# Mutating a nanobody against a stress-response A/B barrel protein

The target is a stress-response A/B barrel domain-containing protein from leotiomyceta, possibly just one domain of it.

Target sequence: MAPIERITMFKIPNEADRDRVLEQYKVLAKTATKDGKPYITTMAFGPTIPDPRNKGFNLAVKMTFASLDDMKYYDTECDAHKALKAVVGPVKEDIVSAYFESLV

Starting nanobody, numbered sequentially along the chain: QVQLVESGGGLVQPGGSLRLSCVASGFTEDVLLNNWFRQAPGKEREFVAGVIVTGSFTYYADSVKGRFTVSRDDAKNTVYLQMNSLKPEDTGVYYCKRVRGPGEPPLWGQGTQVTVSS

The two are predicted to dock like this:
Amino acid sequence: MAPIERITMFKIPNEADRDRVLEQYKVLAKTATKDGKPYITTMAFGPTIPDPRNKGFNLAVKMTFASLDDMKYYDTECDAHKALKAVVGPVKEDIVSAYFESLV
Amino acid sequence: QVQLVESGGGLVQPGGSLRLSCVASGFTEDVLLNNWFRQAPGKEREFVAGVIVTGSFTYYADSVKGRFTVSRDDAKNTVYLQMNSLKPEDTGVYYCKRVRGPGEPPLWGQGTQVTVSS
Repeated sequence: MAPIERITMFKIPNEADRDRVLEQYKVLAKTATKDGKPYITTMAFGPTIPDPRNKGFNLAVKMTFASLDDMKYYDTECDAHKALKAVVGPVKEDIVSAYFESLV
Repeated sequence: QVQLVESGGGLVQPGGSLRLSCVASGFTEDVLLNNWFRQAPGKEREFVAGVIVTGSFTYYADSVKGRFTVSRDDAKNTVYLQMNSLKPEDTGVYYCKRVRGPGEPPLWGQGTQVTVSS
């Protein structure tokens, strides 16, 4: 089973709303579990540094999972992720998300 | 071109129910989520309820939890808001919003008036 890298970018024009979503990611980092155990092996997130290439996407998240099954659990079963969805859903205007196996 | 049209608003007594519909006209596009917002006179638009399409995950403002239910009918390209146990503070114009795939701006409907009054 190869690790899965996941990159997510959100467009959240209201910066106060974006900051609330970032605070929820801090909660997620402490509470995300599978069978009572942490399962997201690394996580990094923050506001994007201004650059025209961001195309208005102003929040970035990177996660690593030990397997595709763990990443799919995150998407549909994880209670910490459900709590995040409830905070981001009202305010996001766009999302780009990709996951892959690193070649290095 | 896709348009969102809300319907089902009206005048209802406290404790009553209404079901709002939001129909997308034109050709169907991918949908990431559907949200309902409302705006009372003199107030800012506030979130009411929504559904993320993947996994059909629903979420609600605290003020409507247990009273309102959002649902989708994909065959009709329609999102519903079932509003039960209505209160005067639920009065306002209700708007649906659709968030689409990457690079597409969100869509808003024109709104439907809900008035809860004795």

All structures and binding changes here are computed by a model rather than measured.

## Trial 1: leucine 32 to isoleucine, valine 99 to tyrosine, proline 102 to asparagine

The starting binder is the first reference. Its Leu32 grazes Ile95 on a target strand, while its Val99 and Pro102 rest against that strand's Glu93 and Val96. What happens when all three change?

Prediction: The combination is predicted to be very harmful. No reliable bound structure emerges, and no single mutation can be blamed.

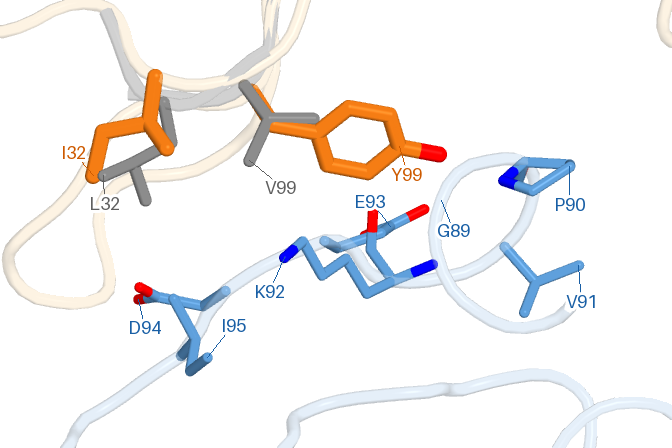
Valine 99 to tyrosine and leucine 32 to isoleucine, overlaid on the reference pose near target Glu93 and Ile95, with old side chains gray, new ones orange and target residues blue. Only one of the repeated predictions is pictured each time, with dashes for its possible hydrogen bonds; the text counts only contacts that most of the models share.

## Trial 2: valine 99 to isoleucine

The binder's Val99, in CDR3, lies against target Glu93. Does one extra carbon matter?

Prediction: Predicted affinity decreases sharply, and the binder's placement becomes uncertain. The contacts do not explain so large an effect.

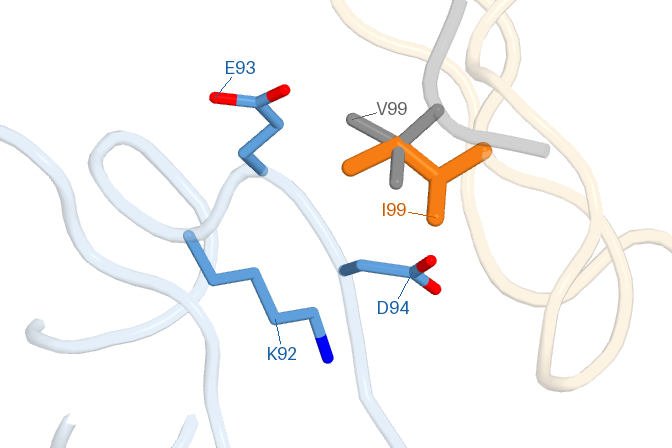
Valine 99 to isoleucine beside target Lys92, Glu93 and Asp94.

## Trial 3: glycine 55 to aspartate

The binder's Gly55, in CDR2, has no lasting target contact. What does an acidic side chain do here?

Prediction: The mutation is predicted to be helpful and enters the reference. Asp55 forms a salt bridge with Lys85 on a target helix, probably adding an attraction that glycine cannot offer.

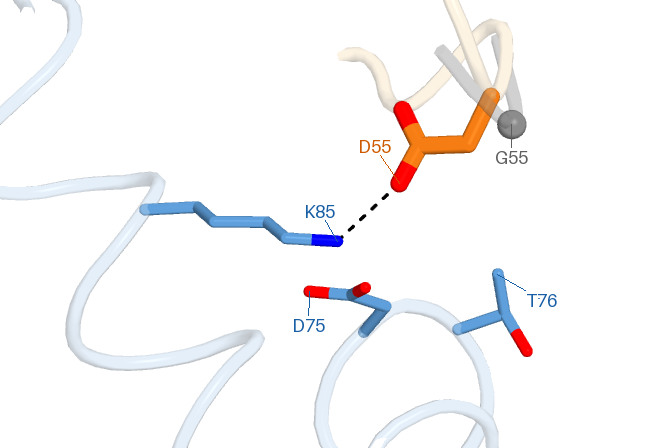
Glycine 55 to aspartate near target Asp75, Thr76 and Lys85.

## Trial 4: leucine 33 to glutamate

In CDR1, the binder's Leu33 sits against target Gly89 and Lys92. How does a negative charge fare beside this lysine?

Prediction: Predicted affinity decreases greatly. Glu33 pairs with Lys92, but the binder loses Asn35's hydrogen bond to Gly89, Phe57's contact with Ala86 and Lys97's salt bridge to Glu93. The new pairing seems to cost more than it brings.

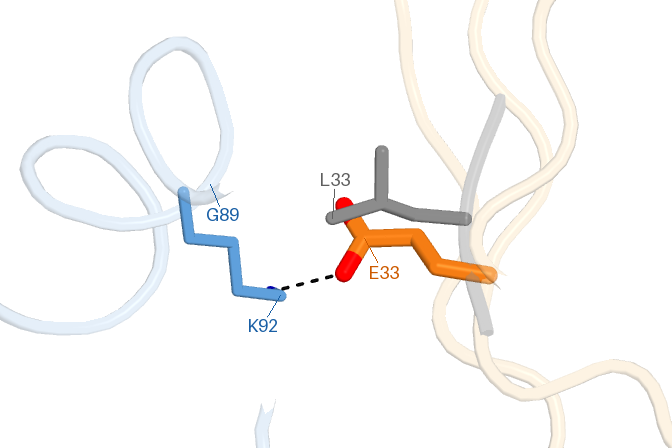
Leucine 33 to glutamate beside target Gly89 and Lys92.

## Trial 5: tyrosine 59 to leucine

The binder's Tyr59, in CDR2, covers target Ala86, Gly89 and Pro90, where a helix meets a loop. Can leucine do the same job?

Prediction: The swap is predicted to be very harmful, leaving no dependable pose. A broad ring probably covers these small residues better than a branched chain does.

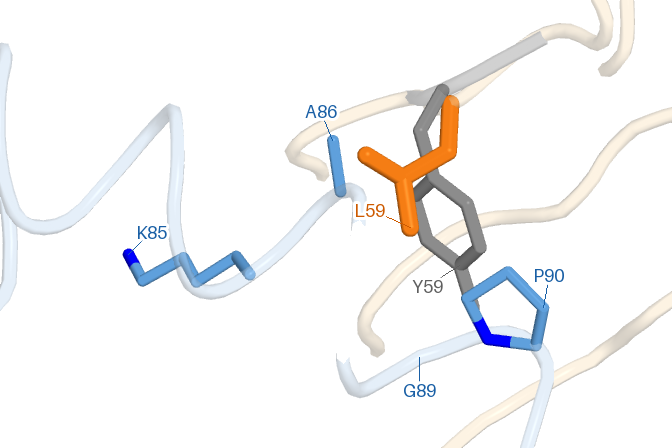
Tyrosine 59 to leucine, overlaid on the reference pose at target Ala86, Gly89 and Pro90.

## Trial 6: threonine 54 to glutamate, valine 99 to isoleucine, glutamate 104 to arginine

The binder's Thr54 makes no steady contact, its Val99 meets target Glu93, and its Glu104 brushes target Glu93 and Asp94. How do these mutations add up?

Prediction: Predicted affinity increases, and all three join the reference. Ile99 stays against Glu93, and Arg104 only skims the acidic pair. Glu54 lies near the like-charged target Asp75, and binder Leu33 leaves Gly89.

These contacts do not explain the gain, though reversing the charge at 104 may ease repulsion. Ile99 is predicted to be very harmful in trial 2, so its effect apparently depends on the rest of the binder.

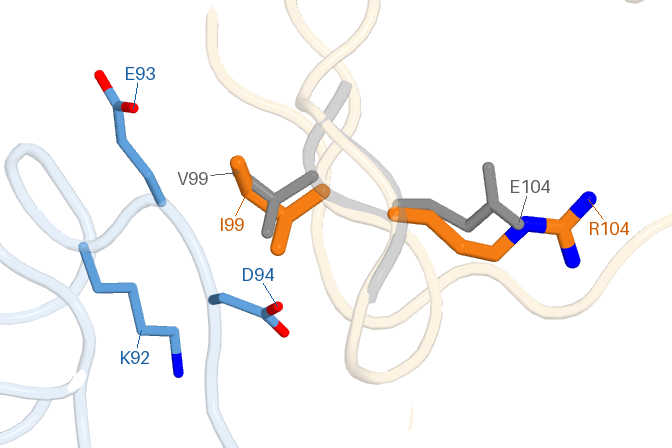
Valine 99 to isoleucine and glutamate 104 to arginine near target Glu93 and Asp94.

## Trial 7: glutamate 54 to threonine, aspartate 55 to isoleucine, arginine 104 to glutamate

The binder's Glu54 neighbors target Asp75, its Asp55 pairs with Lys85, and its Arg104 skims Glu93 and Asp94. What follows from two reversions and a nonpolar residue at 55?

Prediction: Predicted affinity decreases steeply, with no trustworthy complex. Isoleucine cannot form the salt bridge, but the reversions may matter too: the sequence now differs from trial 2's only at 55.

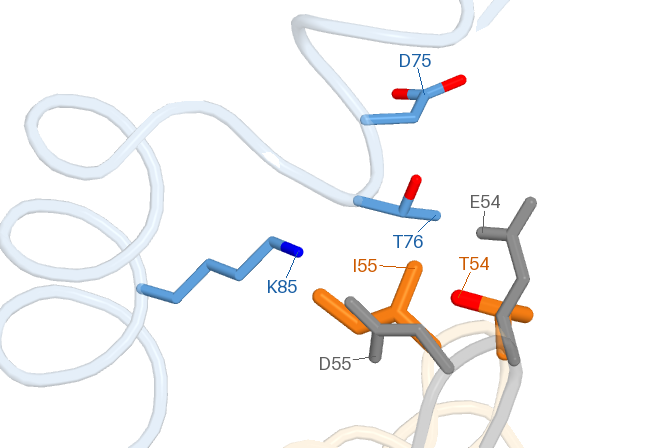
Aspartate 55 to isoleucine and glutamate 54 to threonine, overlaid on the reference pose near target Asp75 and Lys85.

## Trial 8: asparagine 35 to valine, tyrosine 59 to leucine, proline 106 to asparagine

The binder's Asn35 hydrogen-bonds to the backbone of target Gly89, its Tyr59 covers Ala86, Gly89 and Pro90, and its Pro106 touches Glu93. What comes of replacing them together?

Prediction: The set is predicted to be very harmful, and the pose is unresolved. Valine's side chain cannot hydrogen-bond, though trial 5 suggests Leu59 alone could be enough.

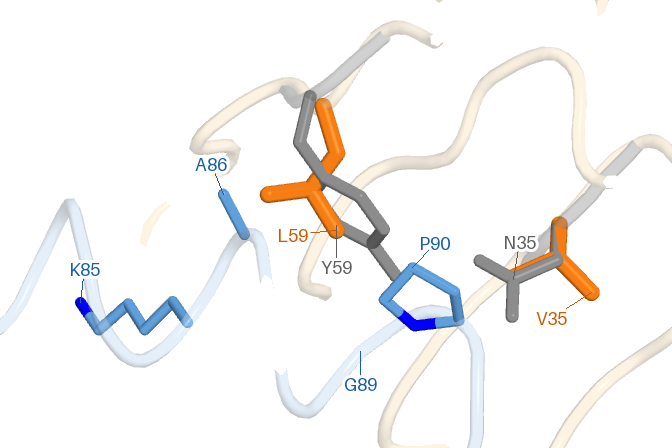
Tyrosine 59 to leucine and asparagine 35 to valine, overlaid on the reference pose near target Ala86, Gly89 and Pro90.

## Trial 9: leucine 32 to phenylalanine

The binder's Leu32 only just reaches target Ile95. What would a larger, aromatic side chain change?

Prediction: The mutation is predicted to be harmless, with no clear gain, and is not kept. Phe32 settles against Ile95, and binder Leu33 regains Gly89. There appears to be room here, but little reward for filling it.

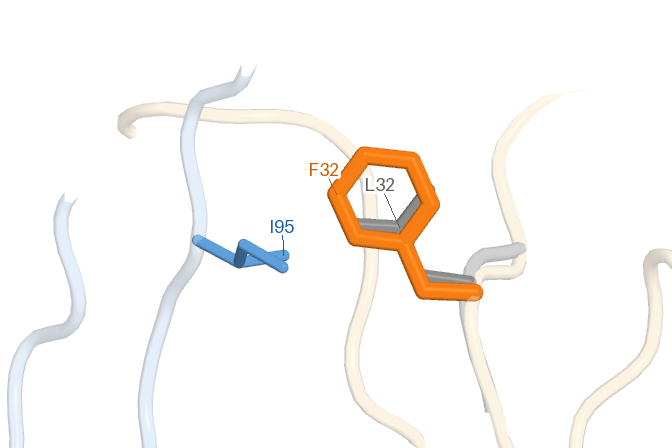
Leucine 32 to phenylalanine beside target Ile95.

## Trial 10: tyrosine 59 to glutamate

The binder's Tyr59 lies over target Ala86, Gly89 and Pro90. Does this patch suit a charge?

Prediction: Predicted affinity decreases drastically, and no convincing pose remains. Like leucine, glutamate lacks the ring, and these residues offer no positive charge to pair with.

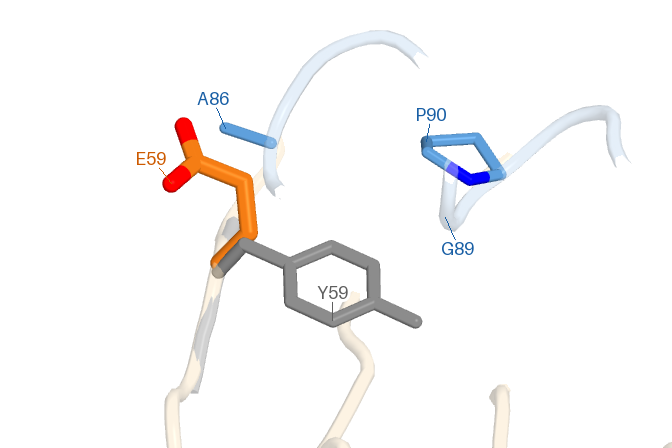
Tyrosine 59 to glutamate, overlaid on the reference pose at target Ala86, Gly89 and Pro90.

## Trial 11: aspartate 55 to tyrosine, phenylalanine 57 to isoleucine, glycine 101 to arginine

The binder's Asp55 pairs with target Lys85, its Phe57 leans on Lys82 and Lys85, and its Gly101 grazes Asp94. How does this exchange of rings and charges fare?

Prediction: It is predicted to be very harmful, and the binder's position is unclear. Losing both the salt bridge and the ring that lies along the lysines may be responsible, but neither loss is isolated.

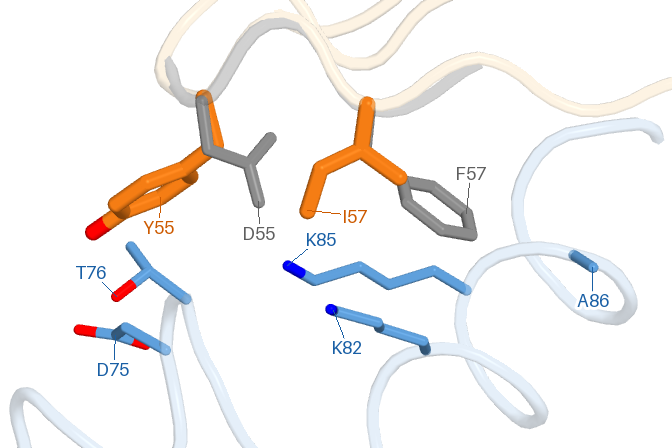
Aspartate 55 to tyrosine and phenylalanine 57 to isoleucine, overlaid on the reference pose near target Lys82 and Lys85.

## Trial 12: leucine 33 to glycine, isoleucine 52 to tyrosine, glycine 103 to aspartate

The binder's Leu33 touches target Lys92, its Ile52 touches Lys85, and its Gly103 backbone hydrogen-bonds to Asp94. What happens when one side chain shrinks and two grow?

Prediction: Predicted affinity decreases greatly. Tyr52 contacts Lys85 and Gly89 and hydrogen-bonds to their backbones, while Asp103 keeps the bond to Asp94. However, Gly33 loses hold of the target, binder Pro102 leaves Val96, and binder Glu54 moves away from Asp75. The lost packing may outweigh the new bonds.

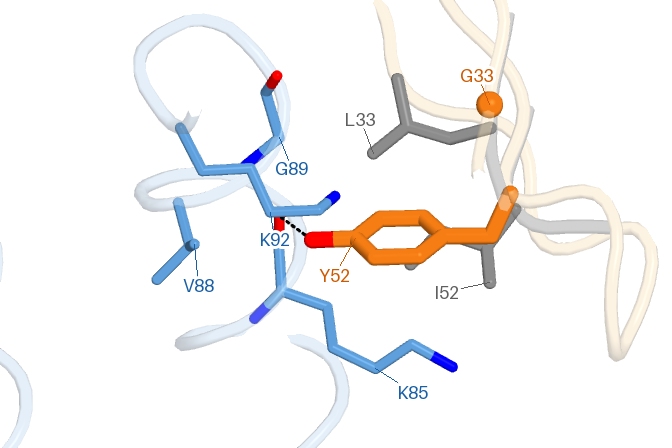
Isoleucine 52 to tyrosine and leucine 33 to glycine near target Lys85, Gly89 and Lys92.

## Trial 13: asparagine 35 to phenylalanine, phenylalanine 57 to leucine, glycine 103 to alanine

The binder's Asn35 and Gly103 hydrogen-bond to target Gly89 and Asp94, and its Phe57 rests on Lys82 and Lys85. How do three nonpolar replacements fare?

Prediction: Together they are predicted to be very harmful, yielding no reliable pose. Phe35 cannot supply asparagine's hydrogen bond, but any of the three could contribute.

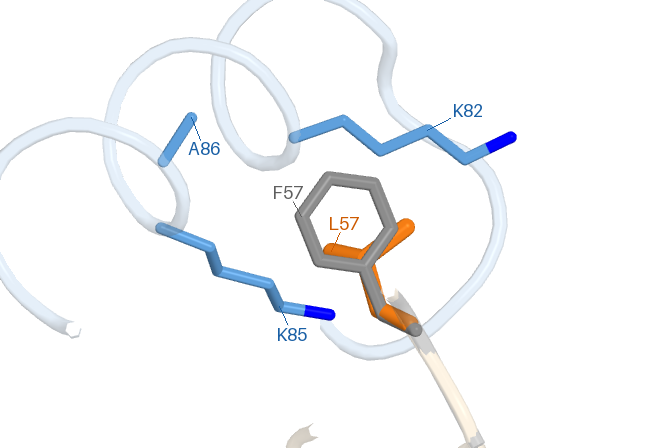
Phenylalanine 57 to leucine, overlaid on the reference pose near target Lys82, Lys85 and Ala86.

## Trial 14: glycine 103 to lysine

In CDR3, the binder's Gly103 bonds to target Asp94 through its backbone. What does a positive charge do beside that aspartate?

Prediction: Predicted affinity decreases sharply. Lys103 hardly reaches Asp94, the hydrogen bond disappears, and binder Glu54 shifts away from target Asp75. The loop may rely on glycine's small size or flexibility.

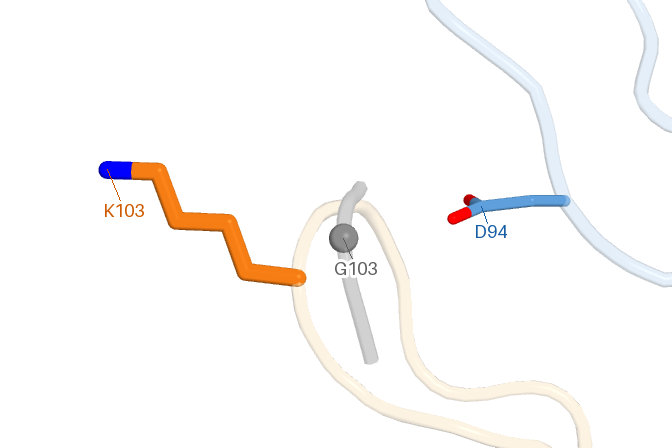
Glycine 103 to lysine beside target Asp94.

## Trial 15: leucine 32 to arginine, asparagine 35 to phenylalanine, glycine 103 to arginine

The binder's Leu32 brushes target Ile95, while its Asn35 and Gly103 hydrogen-bond to Gly89 and Asp94. What is the effect of enlarging all three?

Prediction: The combination is predicted to be very harmful, with no credible bound arrangement. Arg103 may repeat lysine's problem, though the other mutations cloud the cause.

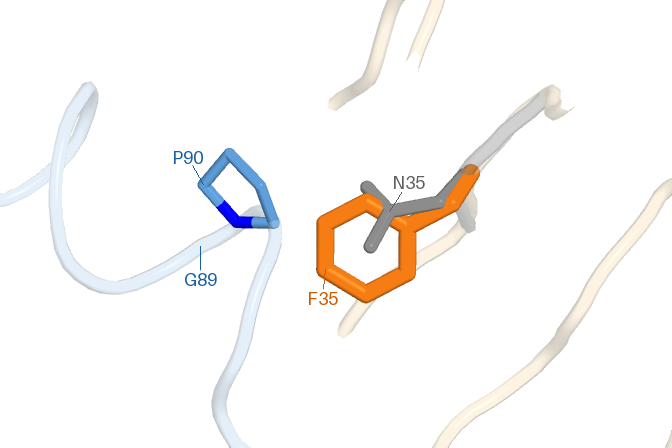
Asparagine 35 to phenylalanine, overlaid on the reference pose near target Gly89 and Pro90.

## Trial 16: tyrosine 59 to isoleucine, glycine 101 to serine, proline 106 to histidine

The binder's Tyr59 covers target Ala86, Gly89 and Pro90, its Gly101 grazes Asp94, and its Pro106 meets Glu93. How does this trio fare?

Prediction: Predicted affinity decreases steeply, and the pose is uncertain. This fits the other losses of the ring at 59, although the two CDR3 mutations may contribute.

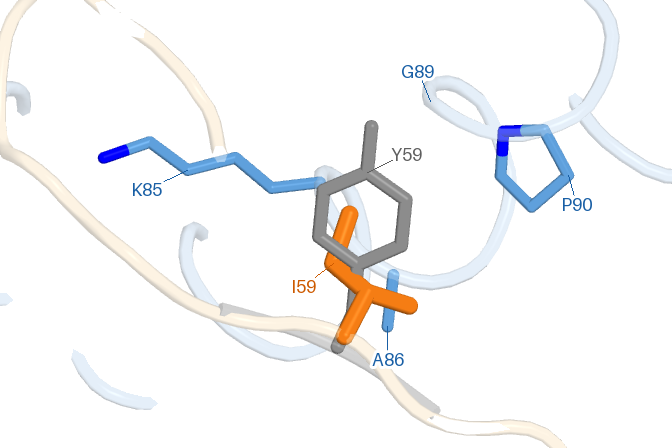
Tyrosine 59 to isoleucine, overlaid on the reference pose at target Ala86, Gly89 and Pro90.

## Trial 17: proline 106 to asparagine

The binder's Pro106 rests against target Glu93. What does a hydrogen-bonding side chain do there?

Prediction: The mutation is predicted to be harmful. Asn106 bonds to Glu93's backbone and side chain, and binder Ile99 gains contact with Lys92, but binder Gly103 loses its bond to Asp94. Proline's rigidity may help hold CDR3 in shape.

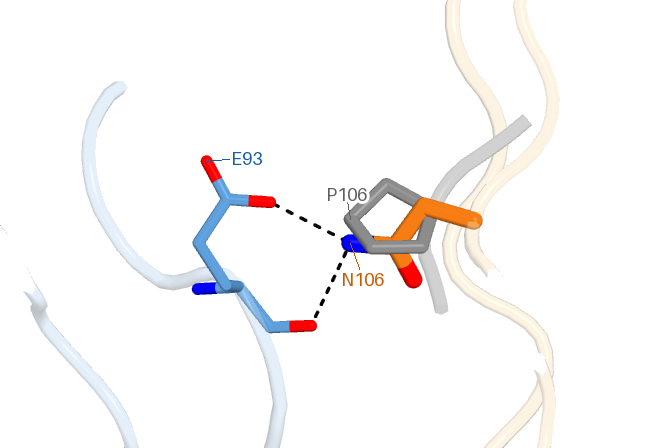
Proline 106 to asparagine beside target Glu93.

## What this target wants from a binder

The best design comes from trial 6 and carries Glu54, Asp55, Ile99 and Arg104. Its predicted affinity is far above the starting binder's, and its interface is modelled with confidence.

Final sequence: QVQLVESGGGLVQPGGSLRLSCVASGFTEDVLLNNWFRQAPGKEREFVAGVIVEDSFTYYADSVKGRFTVSRDDAKNTVYLQMNSLKPEDTGVYYCKRIRGPGRPPLWGQGTQVTVSS

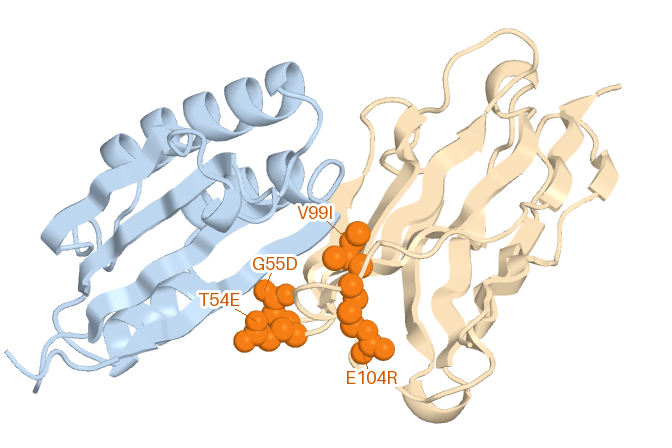
The final complex, with the target pale blue, the binder pale orange and side chains that differ from the start as orange spheres.

Along the target helix, the predictions favor an acidic residue at binder position 55 to pair with Lys85, and tyrosine at 59 over Ala86, Gly89 and Pro90. The binder's Ile52, Phe57 and hydrogen-bonding Asn35 also look worth keeping, though none is changed alone.

Along the target's loop and strand, they favor leucine at binder position 33 against Lys92, glycine at 103 bonding to Asp94, and proline at 106 against Glu93. Binder Phe47 on Pro90, Lys97 paired with Glu93, and Pro102 on Val96 complete the interface. Glu54, Ile99 and Arg104 are supported only as a group.

The predictions argue against removing the ring at 59, placing glutamate at 33 or lysine at 103, and adding a polar contact at the expense of existing ones.